The target was a Knr4/Smi1-like domain-containing protein from Bacteroidota.

Target sequence: MEDLINILTEIEYNESCAVSKLSHPAAKLPLHLPQDLRYFLENYSSISLFNDAHYPIKIVGAAEFKRANPIIVGEDVADDVSHNWFIIAHDNHSQYITIDLSKNKQGYCYDSFWDRHGVAGEQAVVAKSFTELLQSLYHAKGQSLYWTEQGFQSLGDAYDD

Starting minibinder sequence: SIEEEIKALEIESKALAREYARVYKLYKENKDNGGAELALQLIKIKAAKKKVRKAIEELWAQL

Modelled complex:
């Protein structure tokens, strides 16, 4: 929690970013959220990371925190590990980042760009928690998708056991 | 317009995502029976998805 508060504070005071705070408590949220994600969704409505850079990213709030497959695929995908993945970030184009709410991978974040979403062997784990995702995106300063850079240490694939 | 072209490609990308999901499910269910043909179909769909992604990126760079 301290790391989340620290990174949110850094972002809030960065002129290239914007933080939108909730004026009222968020709507009902799923019961089984990672603590850092629940704190964020209860207190914030969005983050805009480096809006004028090459790779601006929006972190979604509760209103846009929805299951990924109806949005990215256009329908649910039967009996697939992606069933419990939720939109957590996007760039208003074809790039989505998803967060996993399944019991065994809760909080893992994935590269769900439309050409890679749901593709075993190309569904990169980009972070192991919401806080780690936010830190990594912030440190990339909107200059790249940090998991695509040479030297990024693989965190595995969402379809790995 | 460039925006209209991007939107058309996004529609194609969603269609390819649906096709991939359908074939992937069949591949998992039939891995020992015809899995090579299904694996080849998955490779072709992946290539098509990458081509659409590159086209979208090229259009985005023109904005």
């Amino acid at each position: 929690m301290e790391d989340l508060i620290n990174i949110l504070t850094e972002i809030e005071y960065n002129e290239s970013c914007a933080v939108s705070k909730l004026s009222h408590p968020a709507a009902k949220l799923p019961l089984h959220l990672p603590q850092d994600l629940r704190y964020f969704l209860e207190n914030y409505s969005s983050i805009s990371l480096f809006n004028d850079a090459h790779y601006p990213i929006k972190i979604v709030g509760a209103a846009e925190f929805k299951r990924a497959n109806p949005i990215i695929v256009g329908e649910d995908v039967a009996d697939d590990v992606s069933h419990n993945w939720f939109i957590i970030a996007h760039d208003n184009h074809s790039q989505y980042i998803t967060i996993d709410l399944s019991k065994n991978k809760q909080g893992y974040c994935y590269d769900s760009f439309w050409d890679r979403h749901g593709v075993a062997g190309e569904q990169a784990v980009v972070a192991k928690s919401f806080t780690e995702l936010l830190q990594s995106l912030y440190h990339a300063k909107g200059q790249s998708l940090y998991w695509t850079e040479q030297g990024f240490q693989s965190l595995g694939d969402a379809y790995d056991d | 317009s460039i925006e209209e072209e991007i939107k058309a490609l996004e529609i194609e990308s969603k269609a390819l995502a649906r096709e991939y999901a359908r074939v992937y499910k069949l591949y998992k269910e039939n891995k020992d029976n015809g899995g090579a043909e299904l694996a080849l179909q998955l490779i072709k769909i992946k290539a098509a998805k990458k081509k659409v992604r590159k086209a979208i990126e090229e259009l985005w760079a023109q904005l």

All structures and binding effects described here were predicted by computation, and none was measured.

Trial 1 made Y24→R in helix 1 of the binder. In the prediction, the variant seemed to bind less strongly than the starting design, which remained the reference for comparison. Y24 had rested against target A120 and Y159, whereas the arginine variant could not be placed on the target with confidence. A flat aromatic ring probably suited this largely nonpolar patch better than a flexible, charged side chain.

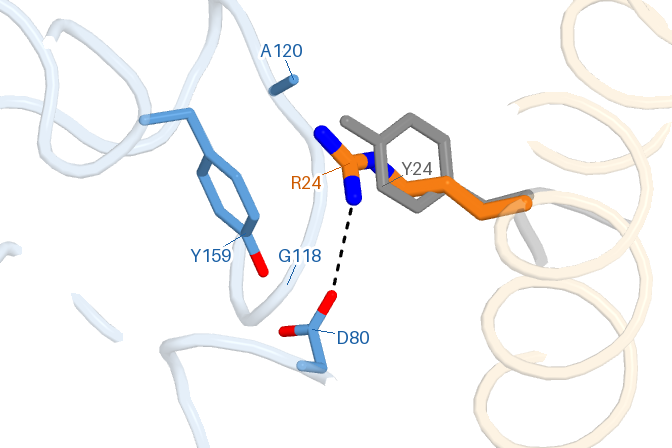
Binder Y24→R, with the old side chain in gray, the new one in orange, and target D80, G118, A120 and Y159 in blue. Throughout, dashed lines are the polar contacts of just the one model drawn; some don't hold up in repeat predictions, and the text doesn't count them.

Trial 2 combined A21→M in helix 1 with D32→E in the binder's loop. The variant was predicted to bind more avidly than the reference. A21 had reached only target V77, while M21 also met V73, D80 and G118. Binder position 32 had no lasting target contact with either side chain. Methionine filling space that alanine left empty was the likelier explanation, although the mutations were not tested apart. Both were carried into the new reference.

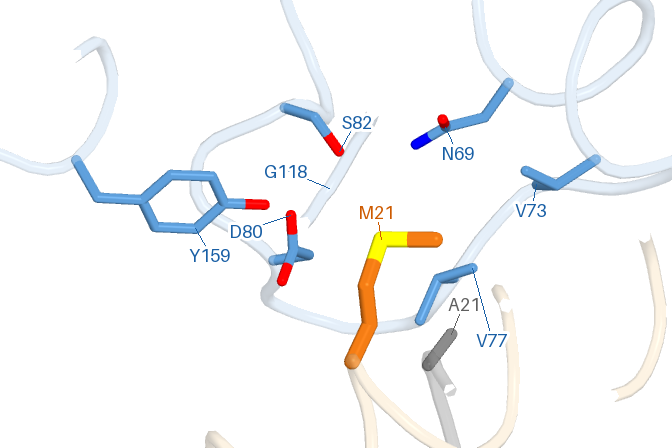
Binder A21→M among target N69, V73, V77, D80, S82, G118 and Y159.

Trial 3 tested M21→R. This variant lost a great deal of predicted affinity and was dropped. Methionine had been nestled among target V73, V77, D80 and G118, but with arginine no reliable binding arrangement emerged. Even with the acidic D80 nearby, burying a charged group beside the valines was presumably too costly.

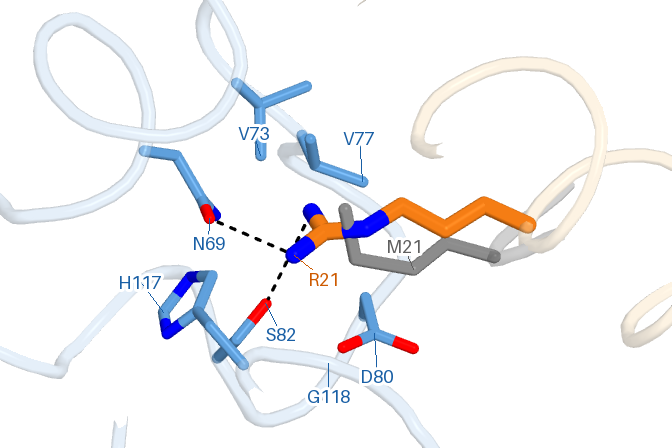
Binder M21→R with target N69, V73, V77, D80, S82, H117 and G118.

In trial 4, following R18→L in helix 1, computed binding was sharply reduced. R18 had hydrogen-bonded to the backbone of target V73, formed a salt bridge with E75, and lain against both residues and V77. Leucine still touched V73 and E75 but could make neither polar interaction, suggesting that nonpolar contact alone was insufficient here. The reference kept R18.

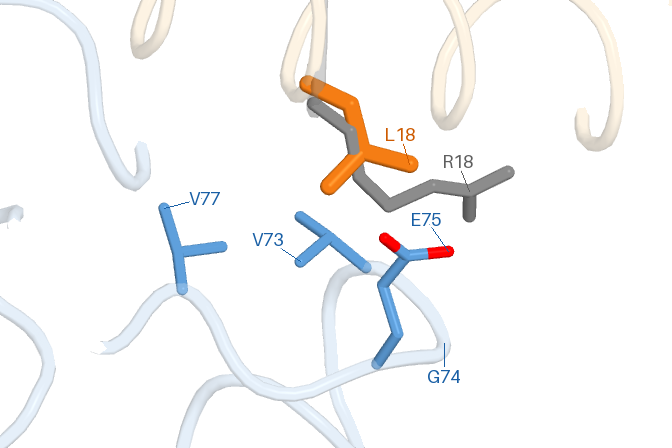
Binder R18→L beside target V73, G74, E75 and V77.

In trial 5, when M21→I and the helix 2 mutation A55→Q were introduced into the reference, predicted binding was greatly weakened. I21 retained methionine's contacts with target V77, D80 and G118 but missed V73. Binder position 55 made no consistent contact before or after. The shorter reach of isoleucine, which branches close to the backbone, was a plausible cause, though an effect of Q55 could not be excluded. Neither mutation was kept.

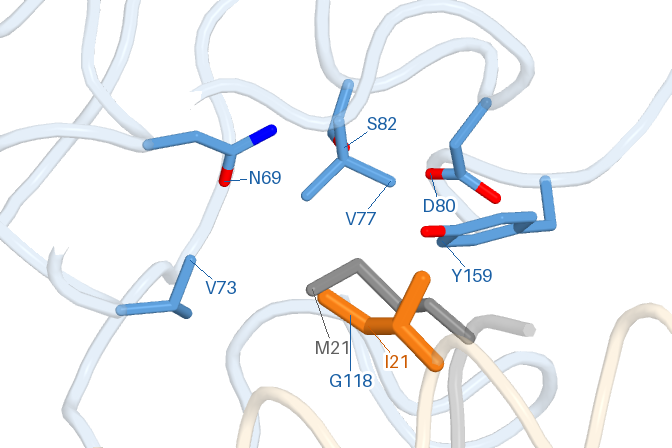
Binder M21→I with target residues including V73, V77, D80 and G118.

Trial 6 paired K46→N with K49→H, both in helix 2. As modelled, the variant seemed to bind far less strongly than the reference. K46 had formed a salt bridge with target E122, and K49 had hydrogen-bonded to the backbone of target D115. Without them, the binder's placement became uncertain. Shorter, largely neutral side chains probably served this acidic stretch poorly, but their separate effects were unknown. The pair was discarded.

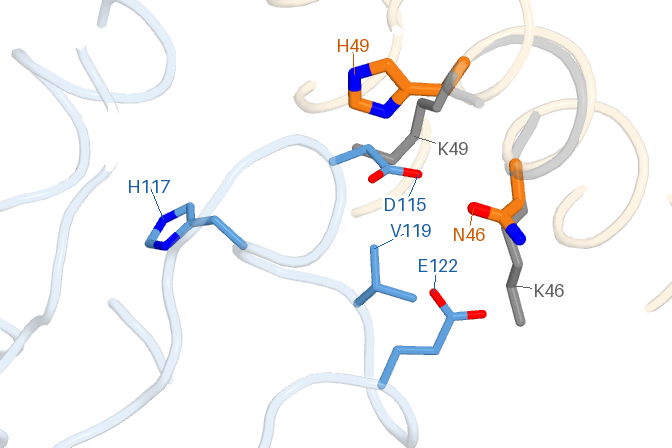
Binder K46→N and K49→H, with the variant laid onto the earlier design's pose, near target D115, H117, V119 and E122.

Trial 7 made K46→E alone. The variant was expected to bind less avidly than the reference. The salt bridge with target E122 gave way to neighboring negative charges, and binder K49 lost its hydrogen bond to the backbone of target D115. Repulsion replacing attraction was the simplest reading, and K46 stayed.

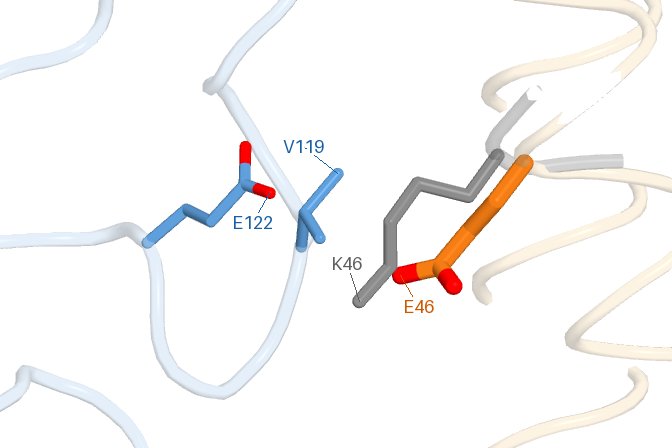
Binder K46→E next to target V119 and E122.

Trial 8 introduced S13→H in helix 1. The variant gained predicted affinity and became the reference. In the preceding reference, S13 had held no stable contact with the target. Histidine lay against target W114 and D115 and hydrogen-bonded to D115. Its ring appeared to suit this spot by offering both a flat surface for the tryptophan and a polar nitrogen for the aspartate, at a distance serine could not easily span.

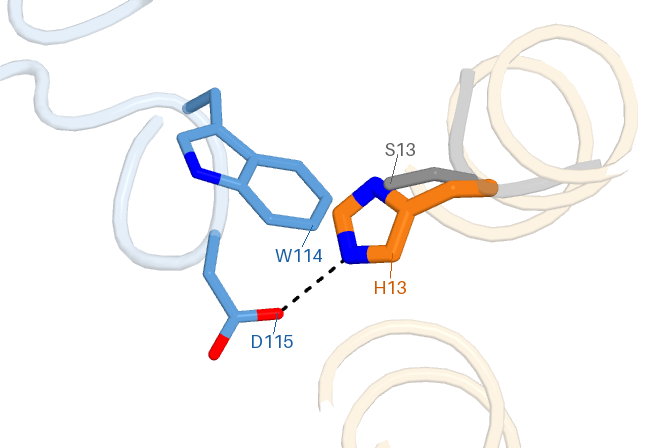
Binder S13→H beside target W114 and D115.

In trial 9, following N33→D in the loop, predicted binding was essentially unaltered. Neither side chain engaged the target consistently. Elsewhere, binder K28 gained a salt bridge with target D161, while binder K25 lost one with target D79 and binder K46 lost its packing against target E122. These shifts may have offset one another or simply mattered little. The reference retained N33.

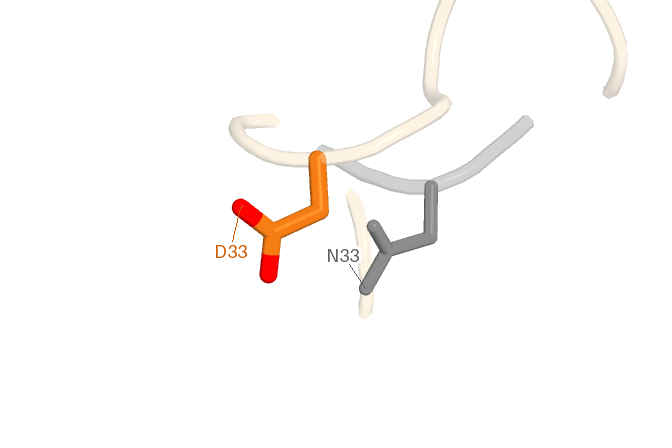
Binder N33→D, with no target residue close enough to be drawn.

In trial 10, when R18→E was introduced into the reference, modelled binding was severely weakened. Arginine had engaged the backbone of target V73 and the charge of E75, whereas the glutamate variant had no dependable placement. Glutamate could not donate the same hydrogen bond and would probably repel E75. Together with the leucine result, this pointed to a need for a positively charged hydrogen bond donor, and R18 was retained.

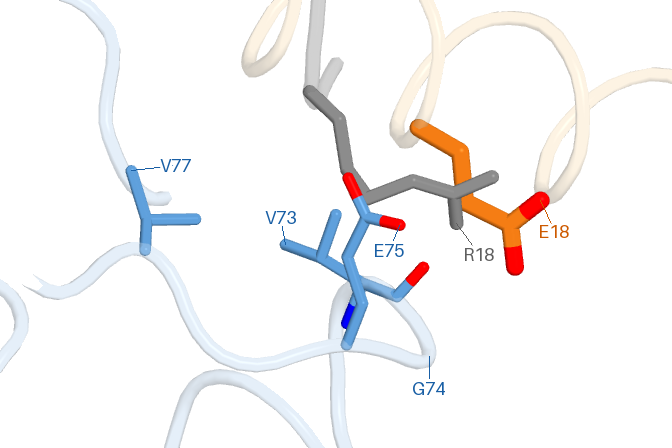
Binder R18→E beside target V73, G74, E75 and V77.

Trial 11 combined A17→I and M21→V in helix 1. The computation suggested much weaker binding than for the reference. A17 had sat against target V73, but I17 only grazed V73, W114 and H117. Like isoleucine earlier, V21 failed to reach target V73, and binder R18 also lost its backbone hydrogen bond to that residue. Too much bulk at position 17, too little reach at 21, or both could have been responsible. Neither mutation went forward.

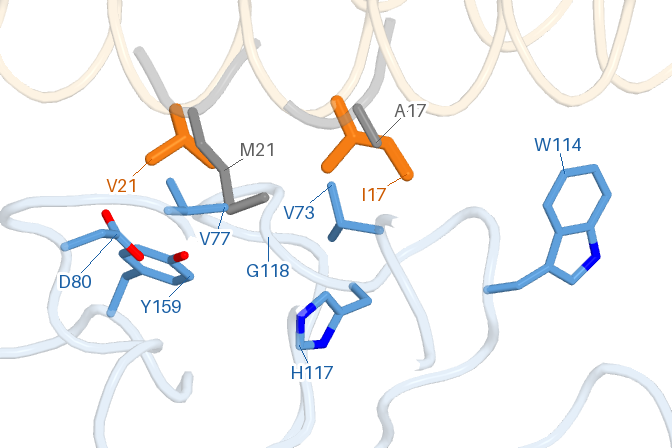
Binder A17→I and M21→V with target residues including V73, V77, D80, W114 and H117.

Trial 12 tested M21→Y. The variant was predicted to bind less avidly than the reference. Tyrosine preserved methionine's contacts and added hydrogen bonds to target N69 and S82, but binder R18 lost its salt bridge with target E75 and its contact with V77. The rigid ring may have been accommodated at the arginine's expense, a cost that the new hydrogen bonds apparently did not repay. M21 stayed.

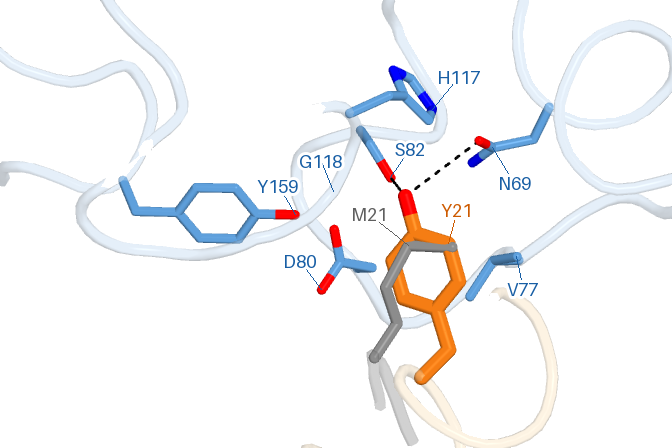
Binder M21→Y with target residues including N69, V77, D80 and S82.

Trial 13 made M21→F and R22→E in helix 1. The variant lost predicted affinity and was set aside. Phenylalanine touched the same target residues as methionine, while E22 gave up the faint contact that R22 had made with target V77. Binder R18 again lost its salt bridge with target E75 and its contact with V77. The resemblance to the tyrosine variant suggested that a ring at position 21 disturbed R18, although E22 might also have contributed.

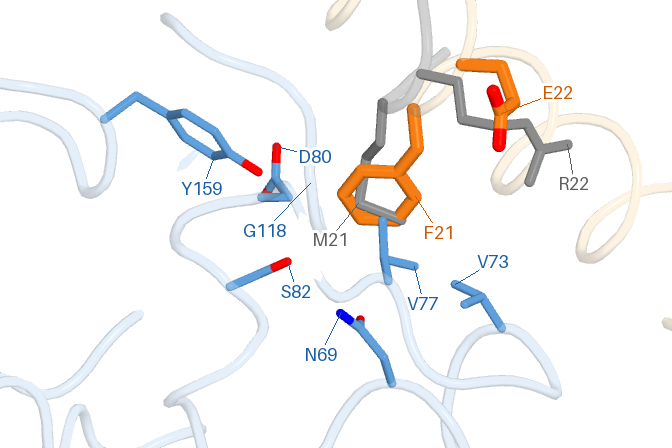
Binder M21→F and R22→E with target residues including V73, V77, D80 and G118.

In trial 14, following A17→S in helix 1 and K50→D in helix 2, predicted binding was enhanced. S17 touched target V73 just as alanine had. K50 had no persistent target contact in the reference, and D50 sat near the like charge of target D115, so the local contacts did not explain the gain. Elsewhere, binder W60 picked up target H93 and W114, binder K46 shifted its packing from target E122 to V119, and binder K25 lost its salt bridge with target D79. Neither mutation could be credited alone, and both entered the new reference.

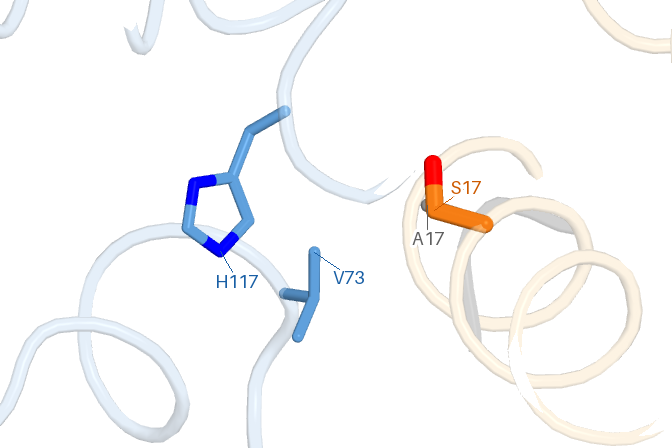
Binder A17→S near target V73 and H117.

In trial 15, when K14→Y in helix 1 and R53→K in helix 2 were introduced, computed binding was greatly weakened. Y14 kept lysine's contact with target V73 and added a hydrogen bond to E75. K53 preserved the salt bridge with target D115, but lost arginine's contact with W114 and lay near the positive R116. The binder also shifted, losing the hydrogen bonds from its H13 to target D115 and from its R18 to the target V73 backbone. Those losses probably outweighed the new contacts, though either mutation could have caused the shift. The reference was unchanged.

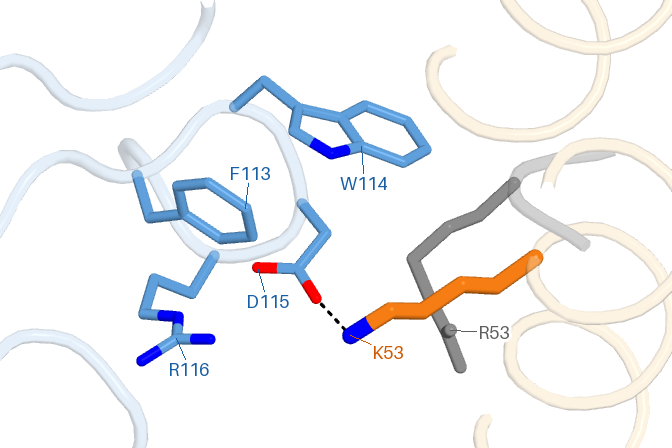
Binder R53→K beside target F113, W114, D115 and R116.

Trial 16 paired M21→A with K49→M. In the prediction, the variant seemed to bind far less strongly than the reference and was not kept. The mutations removed the side chain that had filled the site around target V73 and V77, along with the amine that had hydrogen-bonded to the target D115 backbone. No trustworthy arrangement of the complex remained. Since the starting design had formed an interface with A21, the change at binder position 49 may well have shared in the loss.

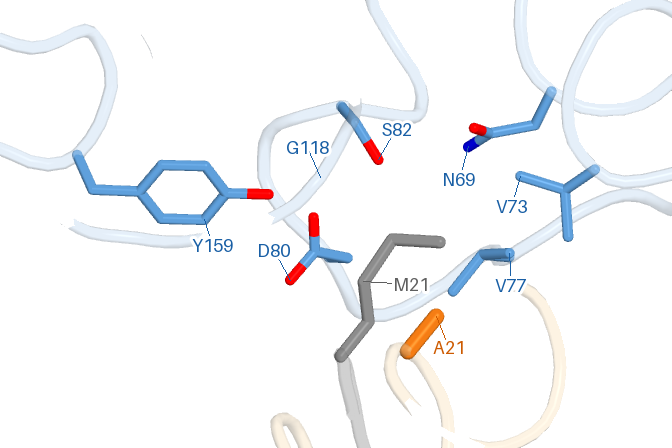
Binder M21→A with target residues including V73, V77, D80 and G118.

Trial 17 combined H13→L with R18→E. The variant was expected to bind much less avidly than the reference. Leucine stayed against target W114 but lost histidine's hydrogen bond to D115, and E18 maintained none of arginine's contacts. The binder moved, with its M21 leaving target V77 and its Y20 reaching target G121 and E122. R18→E had already been very unfavorable alone, so the effect of L13 could not be judged. Both were dropped.

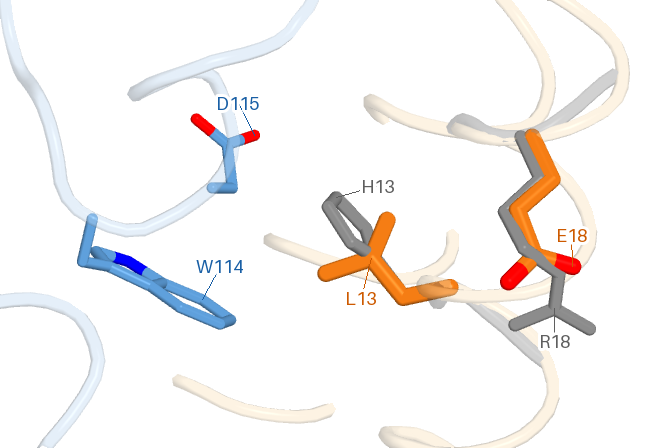
Binder H13→L and R18→E, with the old binder laid onto the new pose, shown with target W114 and D115.

The best design overall was the reference from trial 14, which carried S13→H, A17→S, A21→M, D32→E and K50→D. Its interface was modelled with confidence, and it was predicted to bind far better than the starting design.

Final sequence: SIEEEIKALEIEHKALSREYMRVYKLYKENKENGGAELALQLIKIKAAKDKVRKAIEELWAQL

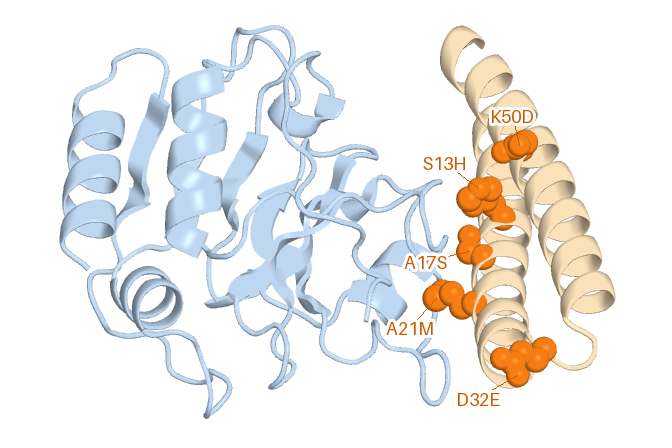
The whole final complex, with the target in pale blue, the binder in pale orange, and side chains that differ from the start as orange spheres.

On binder helix 1, the predictions favored arginine at position 18, pairing with target E75 and hydrogen-bonding to the V73 backbone, and a long, flexible, nonpolar methionine at 21, between target V73, V77, D80 and G118. They also favored histidine at 13 against target W114 and D115, and tyrosine at 24 against target A120 and Y159. Position 17 appeared to suit a small side chain, though it was never varied alone.

On binder helix 2, they favored a positive K46 facing target E122. Paired mutations gave less direct support to K49 and R53 beside target D115, while binder W60 covered target H93 and W114 but went untested. The changes to avoid, according to the predictions, were removing or reversing the charge at binder position 18, an acid at 46, arginine at 21 or 24, and short, branched or aromatic replacements for M21. New hydrogen bonds brought no net predicted benefit when they came at the cost of the polar contacts made by binder R18.